Editing an antibody Fv against a ComE-like DNA-binding protein

The target is a ComE-like DNA uptake protein from Halomonas, or possibly one domain of it: MASQARDCIDLNSASVERLDELPHVGPARAEDIVRGRPWASPDELTRIGGIGSGRFEDIQESGLLCR

The starting binder is an antibody Fv with a heavy and a light chain: VH: EVQLQQSGVELVRAGSSVKMSCKASGYTFTEYFMNWVKQRPGQGLEWIGYNYPAEDYTAYNEKFKGKTTLTVDKSSSTAYMQLRSLTSEDSAVYFCARTEYYNGSSAMAYWGQGTTLTVSS VL: DIQMTQIPSSLSASLGDRVSISCRASQDVDDVLNWYQQKPDGTIKLLIYFASNLESGVPSRFSGSGSGTDYSLTISNLEQEDIATYFCQQSDSSPRTFGGGTKLEIK

Computed backbone of the complex, before any changes:
């Protein structure tokens, strides 16, 4: 079985498919993340339409992002 | 102005392969996702996949992974779709379409004119 | 895959009429839903993005509404140029999927 902890999601290099695994992030938002690279910090994600402070907190609390 | 010009009509035999093209102009080719969409006669639309040339990224609808190969040539701003092991089920009009930067939508405002593929038995 | 069900599959209406086309998703698509028009010559254009935003150059007689699983496209004051097939499309879940289309004729 594969460990999910080894495969954290890097906003600056992850595939759209991997980004799609983040809470509140489907294909449309994942594409916006890719086109908006580079990201200096995860809190910049609130610039993505539909990701406000509450949804950003959910993404952070998921533990899926690198760092 | 943004234009997507697709290659011409294809009439090919079953079992063979075909490669069609979508030439982009009027924008920076590498900065946008380029989609491919299939439409069989009298039927709806199916998303095949796309390329994002800036990062050499390709994604496919799982249904089409064994059937298609999507590539780009950045120097000529051209996207290509190859279909293999052709059957009558592959006869369709194929469109290329550019994803817009309309935050949160993945909408496609610019479409090619379509390439009609007819597969003969 | 998210199933997108359009109702009706075809409709016939008179010039000046107001019509609505329904699009139901098999699960919540969080307003990540677009509408396209395909003219009889086969050309496709975007009408509405993100459920209700009108694409540049599209007449204001077109409008989109809905949320969750239920969306609609409304065309008021029908004109001859509105003869087309209309498709909804979601991008909230992979793979992105289209509705089966609604063919509009003007009698």
């Amino acid at each position: 079985m594969a460990s999910q902890a080894r495969d954290c999601i890097d906003l600056n290099s992850a595939s759209v498919e991997r980004l799609d695994e983040l809470p509140h992030v489907g294909p449309a938002r994942a594409e916006d993340i890719v086109r908006g690279r580079p990201w200096a910090s995860p809190d910049e994600l609130t610039r993505i339409g539909g990701i406000g402070s509450g949804r950003f907190e959910d993404i952070q609390e998921s533990g899926l992002l690198c760092r | 102005e943004v234009q997507l010009q697709q290659s011409g009509v294809e009439l090919v035999r079953a079992g063979s392969s075909v490669k069609m093209s979508c030439k982009a102009s009027g924008y920076t080719f590498t900065e946008y996702f380029m989609n491919w969409v299939k439409q069989r006669p009298g039927q709806g639309l199916e998303w095949i996949g796309y390329n994002y040339p800036a990062e050499d990224y390709t994604a496919y609808n799982e249904k089409f992974k064994g059937k298609t190969t999507l590539t780009v040539d950045k120097s000529s701003s051209t996207a290509y779709m190859q279909l293999r092991s052709l059957t009558s089920e592959d006869s369709a009009v194929y469109f290329c379409a550019r994803t817009e930067y309309y935050n949160g939508s993945s909408a496609m405002a610019y479409w090619g004119q379509g390439t009609t593929l007819t597969v003969s038995s | 895959d998210i199933q997108m069900t359009q109702i009706p599959s075809s409709l016939s209406a008179s010039l000046g009429d107001r019509v609505s086309i329904s699009c139901r998703a098999s699960q919540d698509v969080d307003d990540v839903l677009n509408w396209y028009q395909q003219k009889p010559d086969g050309t496709i254009k975007l009408l509405i993005y993100f459920a209700s935003n009108l694409e540049s150059g599209v007449p204001s007689r077109f409008s989109g509404s809905g949320s969750g699983t239920d969306y609609s496209l409304t065309i008021s004051n029908l004109e001859q140029e509105d003869i087309a097939t209309y498709f909804c499309q979601q991008s909230d879940s992979s793979p992105r999927t289209f509705g089966g289309g609604t063919k509009l004729e003007i009698k």

The site takes in helical target residues around Val16 and from Pro27 to Gly36, along with Arg47, Arg55 and the loop at Gly49. It mixes nonpolar surface with acids (Glu31, Asp32) and bases (Arg29, Arg35). Binder residues are always marked heavy or light, and unmarked residues belong to the target. Numbering runs sequentially along each chain and follows no antibody scheme.

All structures and binding effects here are computed, not measured. Each round edits the baseline, meaning the best design so far.

1. Q: Say we put leucine in place of heavy Ser106. Is the prediction a gain, a loss or no real change in binding? A: No real change, so the baseline stays. The serine rests against Ala28 and hydrogen-bonds to Glu31, whereas leucine lies against Glu31 and Asp32. The binder shifts: heavy Tyr50 moves from Glu31 to Pro27, heavy Tyr52 reaches Val16, and heavy Glu55 loses its salt bridge to Arg37. The gains and losses seem to cancel.

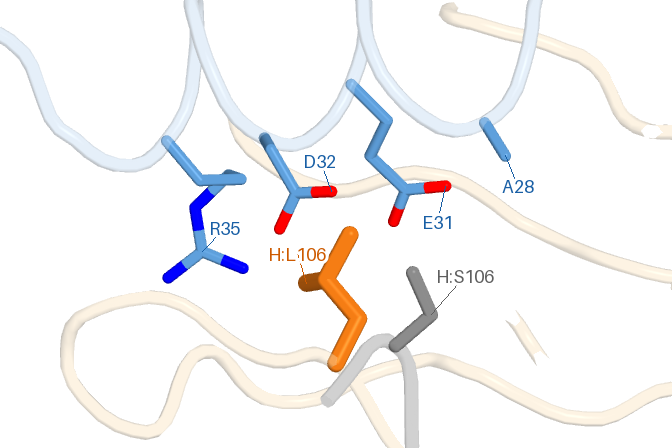
Leucine (orange) in place of heavy Ser106 (gray), with the old binder laid onto the new pose and target Ala28, Glu31, Asp32 and Arg35 in blue. In every panel, a dashed line is a polar contact in that particular model; a bond that most other predictions lack is treated as absent in the text.

2. Q: Would aspartate in place of heavy Gly104, phenylalanine in place of light Asp30 and tyrosine in place of light Asp92 make predicted binding worse or better? A: Far worse. In the baseline, the glycine backbone hydrogen-bonds to Asp32, and light Asp30 pairs with Arg29 and Arg55. The variant cannot be placed reliably on the target. Adding an acid near Asp32 while removing one from beside the arginines may be costly, but no edit is tested alone.

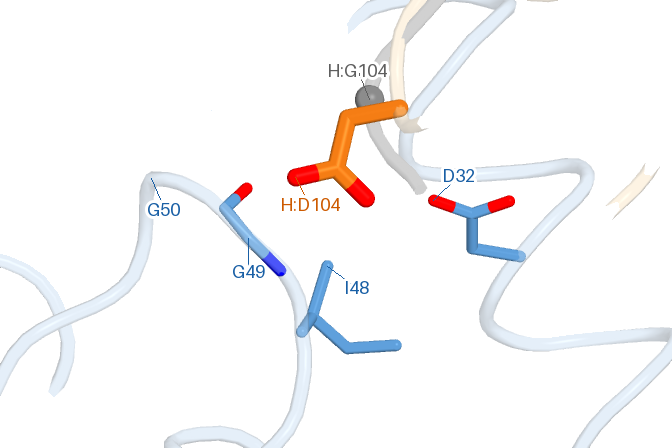
Aspartate in place of heavy Gly104, laid onto the earlier pose beside target Asp32, Ile48, Gly49 and Gly50.

3. Q: Would threonine in place of light Ser93 hurt the binder's grip? A: No, binding is predicted to hold steady, and the baseline stays. Both residues only graze Pro27, so the added methyl group probably has little to work with.

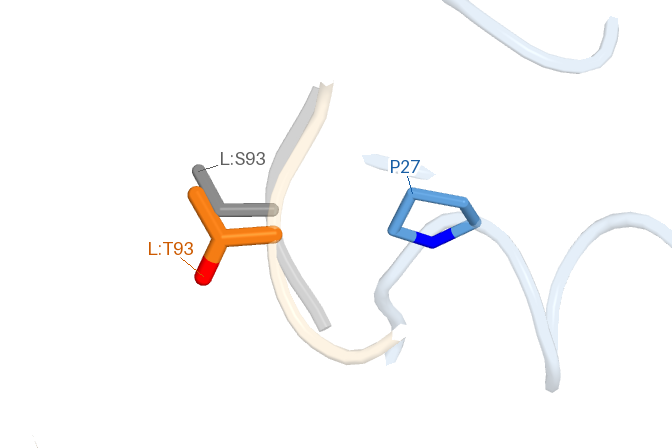
Threonine in place of light Ser93, beside target Pro27.

4. Q: How does tryptophan in place of heavy Tyr32, with leucine in place of heavy Ser106, rate for binding? A: Beneficial, by prediction, and both edits enter the baseline. The tyrosine hardly reaches Arg35, while the larger tryptophan ring settles against it. Leucine again meets Glu31 and Asp32 and the binder shifts, with heavy Phe33 losing Val34 and Arg35. Since leucine alone changes little, tryptophan likely makes the difference, at least in this pairing. A broad aromatic face suits arginine's flat, charged end.

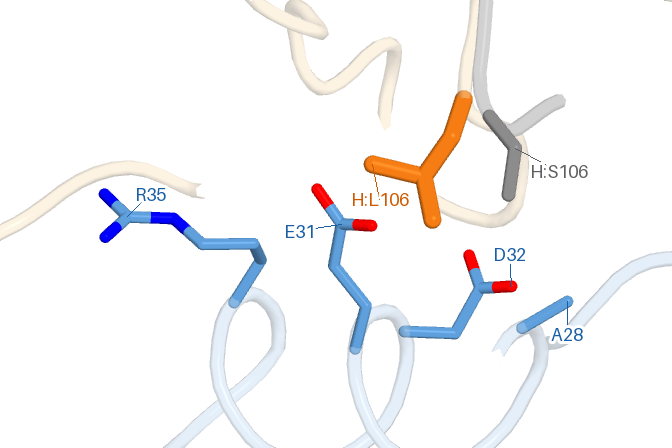
Leucine in place of heavy Ser106, with the old binder laid onto the new pose near target Ala28, Glu31, Asp32 and Arg35.

5. Q: Which is predicted to bind more strongly, the baseline or a variant with aspartate in place of light Ser94? A: The variant, which becomes the baseline. Aspartate keeps serine's hydrogen bond to the Ala28 backbone and adds contact with Gly26 and Pro27, while heavy Phe33 regains Val34. The acid may also suit this spot because a helix begins here, and the first turn of a helix tends to welcome negative charge.

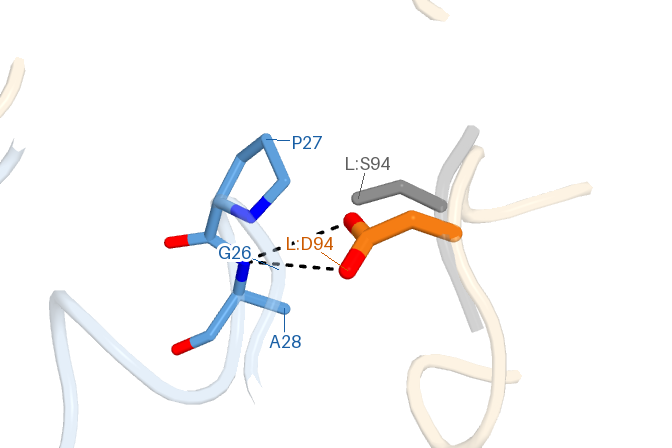
Aspartate in place of light Ser94, beside target Gly26, Pro27 and Ala28.

6. Q: With methionine in place of heavy Tyr101, is the binder expected to be stronger or weaker than the baseline? A: Weaker. Tyrosine covers both Arg35 and Gly36, but methionine keeps only Arg35. A flat ring probably fits the shallow surface at a glycine better than a slender, flexible chain does.

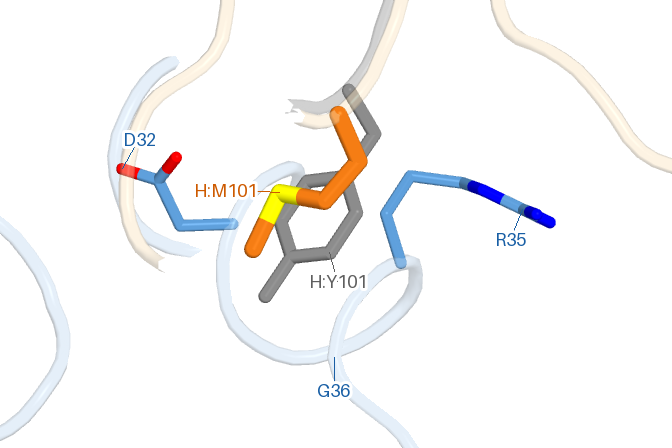
Methionine in place of heavy Tyr101, beside target Asp32, Arg35 and Gly36.

7. Q: Say we put histidine in place of heavy Tyr57, leucine in place of heavy Tyr101 and proline in place of light Asp30. Gain, loss or no real change? A: A predicted loss. Histidine stays against Val16 and Glu17 but lacks tyrosine's hydrogen bond to Asp20. Leucine gives up Gly36, and proline drops a hydrogen bond to the Gly50 backbone. Heavy Phe33 and heavy Leu106 pick up Arg35, apparently too little to compensate. Any of the three edits could contribute.

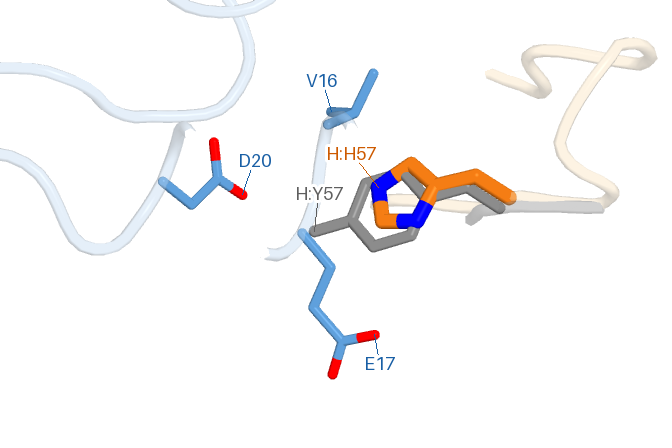
Histidine in place of heavy Tyr57, beside target Val16, Glu17 and Asp20.

8. Q: Would tyrosine in place of heavy Glu31, isoleucine in place of heavy Tyr50 and asparagine in place of heavy Glu55 make modelled binding worse or better? A: Far worse. In the baseline, the backbone of heavy Glu31 hydrogen-bonds to Arg35, while heavy Tyr50 and heavy Glu55 bond to the backbones of Pro27 and Val16 respectively. The shorter replacements at those last two positions may not reach, but no dependable complex emerges to show it.

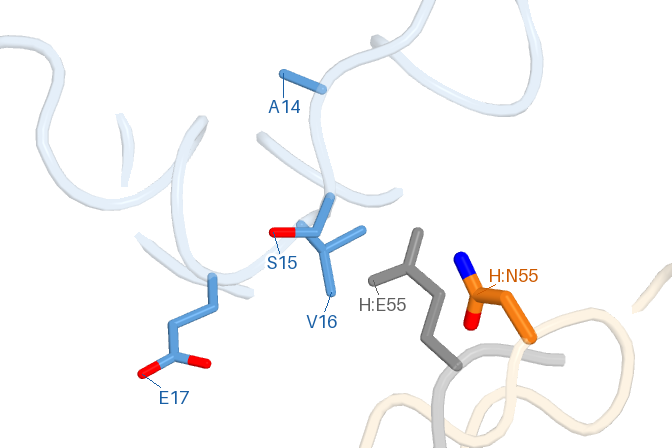
Asparagine in place of heavy Glu55, beside target Ala14, Ser15, Val16 and Glu17.

9. Q: Would arginine in place of heavy Ser105, serine in place of heavy Leu106 and asparagine in place of light Asp30 hurt the binder's grip? A: No, they are predicted to improve it, and all three enter the baseline. The restored serine trades leucine's contact with two acids for a hydrogen bond to Asp32, plausibly a better polar match. Arginine, like the serine before it, only brushes Asp32, though its charge may help. Asparagine loses aspartate's bond to Gly50. Elsewhere, heavy Phe33 gains Arg35, heavy Tyr101 gains Asp32 and heavy Asn103 gains Arg47. No single edit can take the credit.

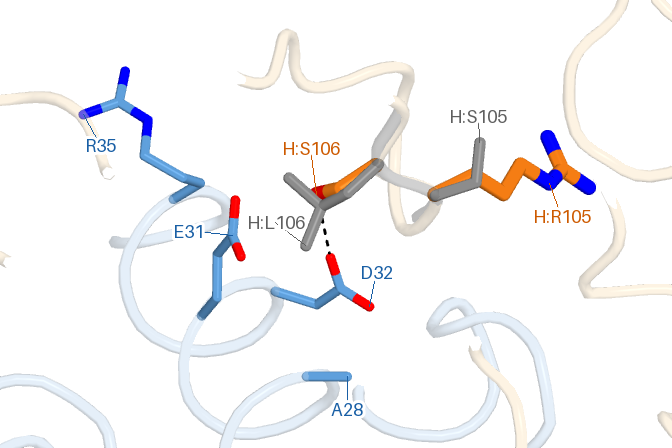
Serine in place of heavy Leu106 and arginine in place of heavy Ser105, with target Ala28, Glu31, Asp32 and Arg35.

10. Q: How do asparagine in place of heavy Ser106, phenylalanine in place of light Asn30 and serine in place of light Asp92 rate for binding? A: Very harmful, by prediction. The new asparagine keeps the bond to Asp32, and phenylalanine leans on Arg55. Light Ser92 retains a backbone hydrogen bond to Arg29 but cannot make aspartate's salt bridges to Arg29 and Arg55. Heavy Asn103 also leaves Arg47. Lost charge pairing is a plausible cause, though it is not isolated.

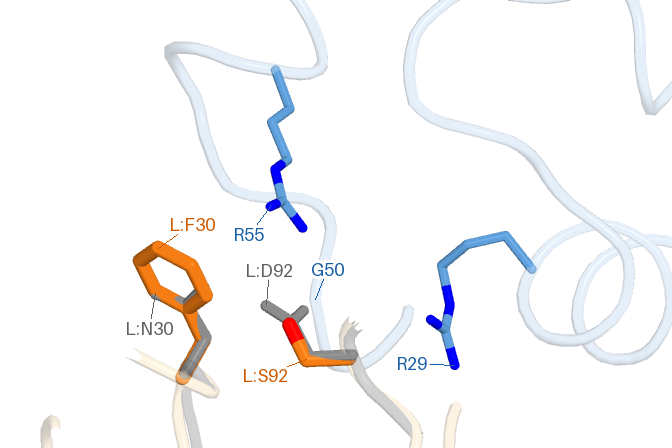
Serine in place of light Asp92 and phenylalanine in place of light Asn30, with target Arg29, Gly50 and Arg55.

11. Q: Which is predicted to bind more strongly, the baseline or a variant with aspartate in place of heavy Tyr101? A: The baseline. Tyrosine spans Asp32, Arg35 and Gly36. Aspartate still touches Arg35 but brings its negative charge close to Asp32, and heavy Asn103 loses Arg47. Repulsion and reduced coverage probably both count.

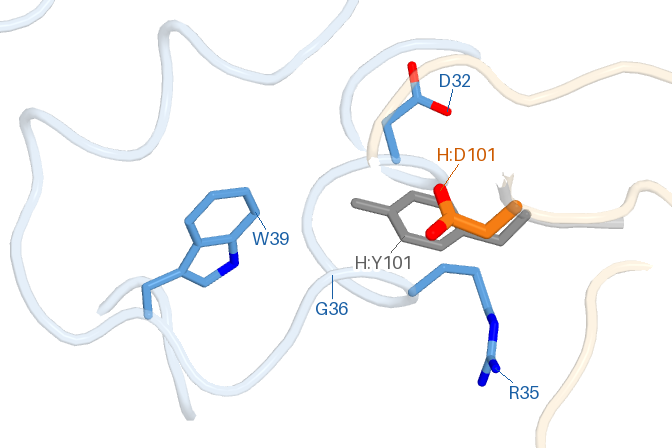
Aspartate in place of heavy Tyr101, with target Asp32, Arg35, Gly36 and Trp39.

12. Q: With lysine in place of heavy Phe33 and tryptophan in place of heavy Gly104, is the binder expected to be stronger or weaker than the baseline? A: Much weaker. The phenylalanine nestles among Val16, Glu31, Val34 and Arg35, and the glycine bonds backbone to backbone with Gly49. Lysine could bury a charge and tryptophan could crowd the target loop, but the variant's placement is too uncertain to confirm either.

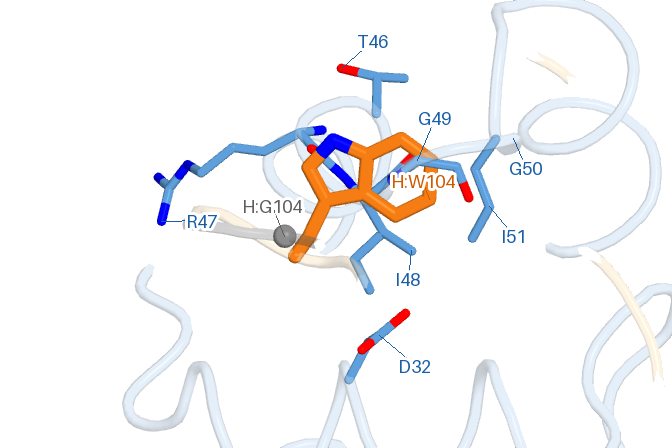
Tryptophan in place of heavy Gly104, laid onto the earlier pose near target Asp32 and Thr46 through Ile51.

13. Q: Say we put isoleucine in place of heavy Phe33, arginine in place of heavy Tyr101 and glutamate in place of light Asp92. Gain, loss or no real change? A: A large predicted loss. Two rings that meet Arg35 disappear, and the acid paired with Arg29 and Arg55 grows longer. Each change might spoil the fit, but there is no trustworthy complex to tell which does.

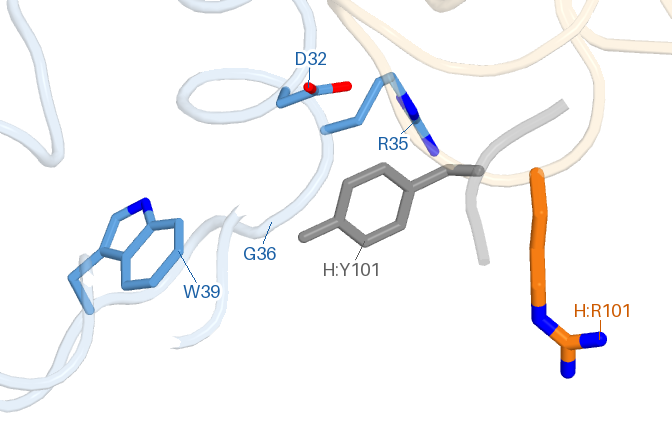
Arginine in place of heavy Tyr101, laid onto the earlier pose near target Asp32, Arg35, Gly36 and Trp39.

14. Q: Would glycine in place of heavy Asn103, phenylalanine in place of light Val32 and asparagine in place of light Asp92 make computed binding worse or better? A: Far worse. The edits remove the side chain of a residue that meets Arg47, add bulk where valine meets Gly49, and neutralize the partner of Arg29 and Arg55. The variant finds no convincing position on the target, so the cause stays open.

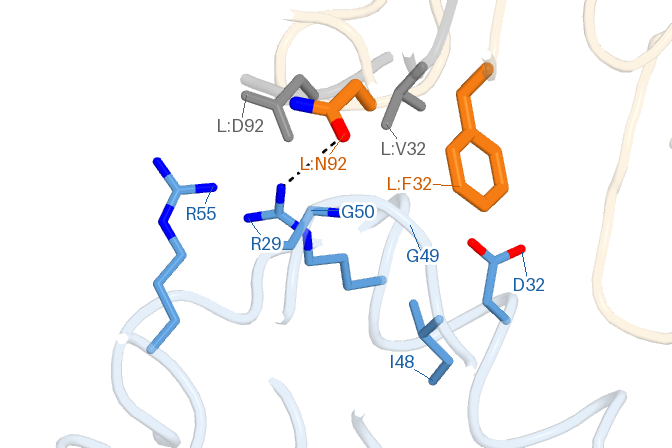
Asparagine in place of light Asp92 and phenylalanine in place of light Val32, with target Arg29, Gly49, Gly50 and Arg55.

15. Q: Would tyrosine in place of heavy Asn103 hurt the binder's grip? A: No, binding is expected to stay about level, and the baseline stands. Asparagine rests against Arg47, which tyrosine only skims. A new hydrogen bond from the backbone of heavy Ser106 to Asp32 may offset that loss.

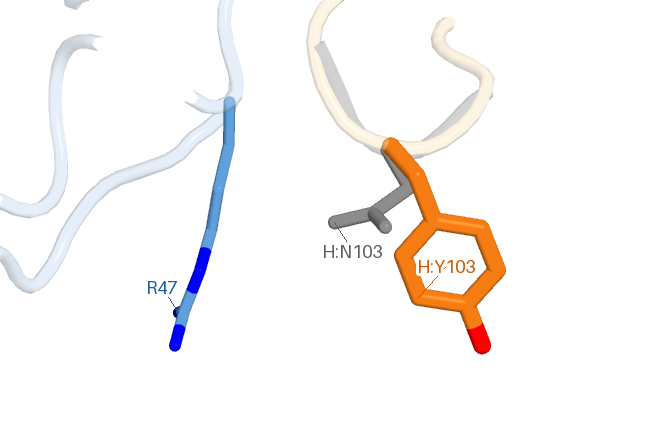
Tyrosine in place of heavy Asn103, beside target Arg47.

The best design is the one from round 9, predicted to bind far better than the start. It carries tryptophan in place of heavy Tyr32, arginine in place of heavy Ser105, asparagine in place of light Asp30 and aspartate in place of light Ser94. Heavy Ser106 is back as it began.

Its sequence is: VH: EVQLQQSGVELVRAGSSVKMSCKASGYTFTEWFMNWVKQRPGQGLEWIGYNYPAEDYTAYNEKFKGKTTLTVDKSSSTAYMQLRSLTSEDSAVYFCARTEYYNGRSAMAYWGQGTTLTVSS VL: DIQMTQIPSSLSASLGDRVSISCRASQDVNDVLNWYQQKPDGTIKLLIYFASNLESGVPSRFSGSGSGTDYSLTISNLEQEDIATYFCQQSDSDPRTFGGGTKLEIK

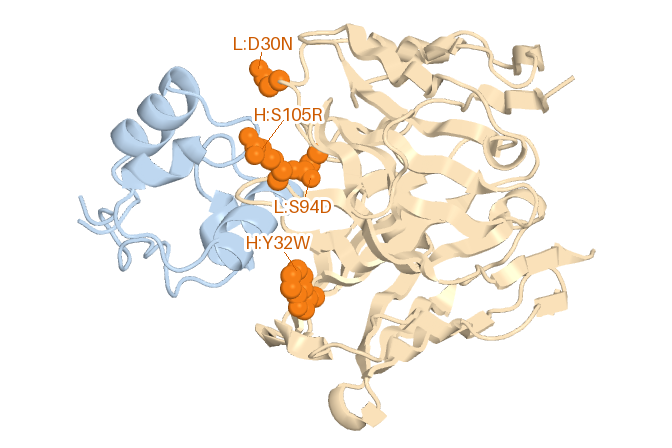
The whole final complex, with the target pale blue, the binder pale orange and the side chains that differ from the start as orange spheres.

Against this target, the predictions favor aromatic rings on the helical surface. Heavy Trp32, heavy Phe33 and heavy Tyr101 gather around Arg35, heavy Tyr52 and heavy Tyr57 cover Val16, and heavy Tyr50 meets Pro27. The evidence is most direct for heavy Tyr101, where methionine and aspartate each lower predicted binding on their own.

They also favor well-placed polar partners: light Asp92 for Arg29 and Arg55, light Asp94 at the helix start near Ala28, light Arg96 for Glu31, and a small hydrogen-bonding residue such as heavy Ser106 for Asp32. Compact residues, heavy Gly104 and light Val32, appear to suit the Gly49 loop.

The predictions argue against bringing an acid close to Asp32 or giving up the ring of heavy Tyr101. Replacing heavy Phe33 or light Asp92, adding bulk near Gly49, and disturbing the hydrogen bonds of heavy Tyr50 and heavy Glu55 also look risky, although those warnings rest on combined edits.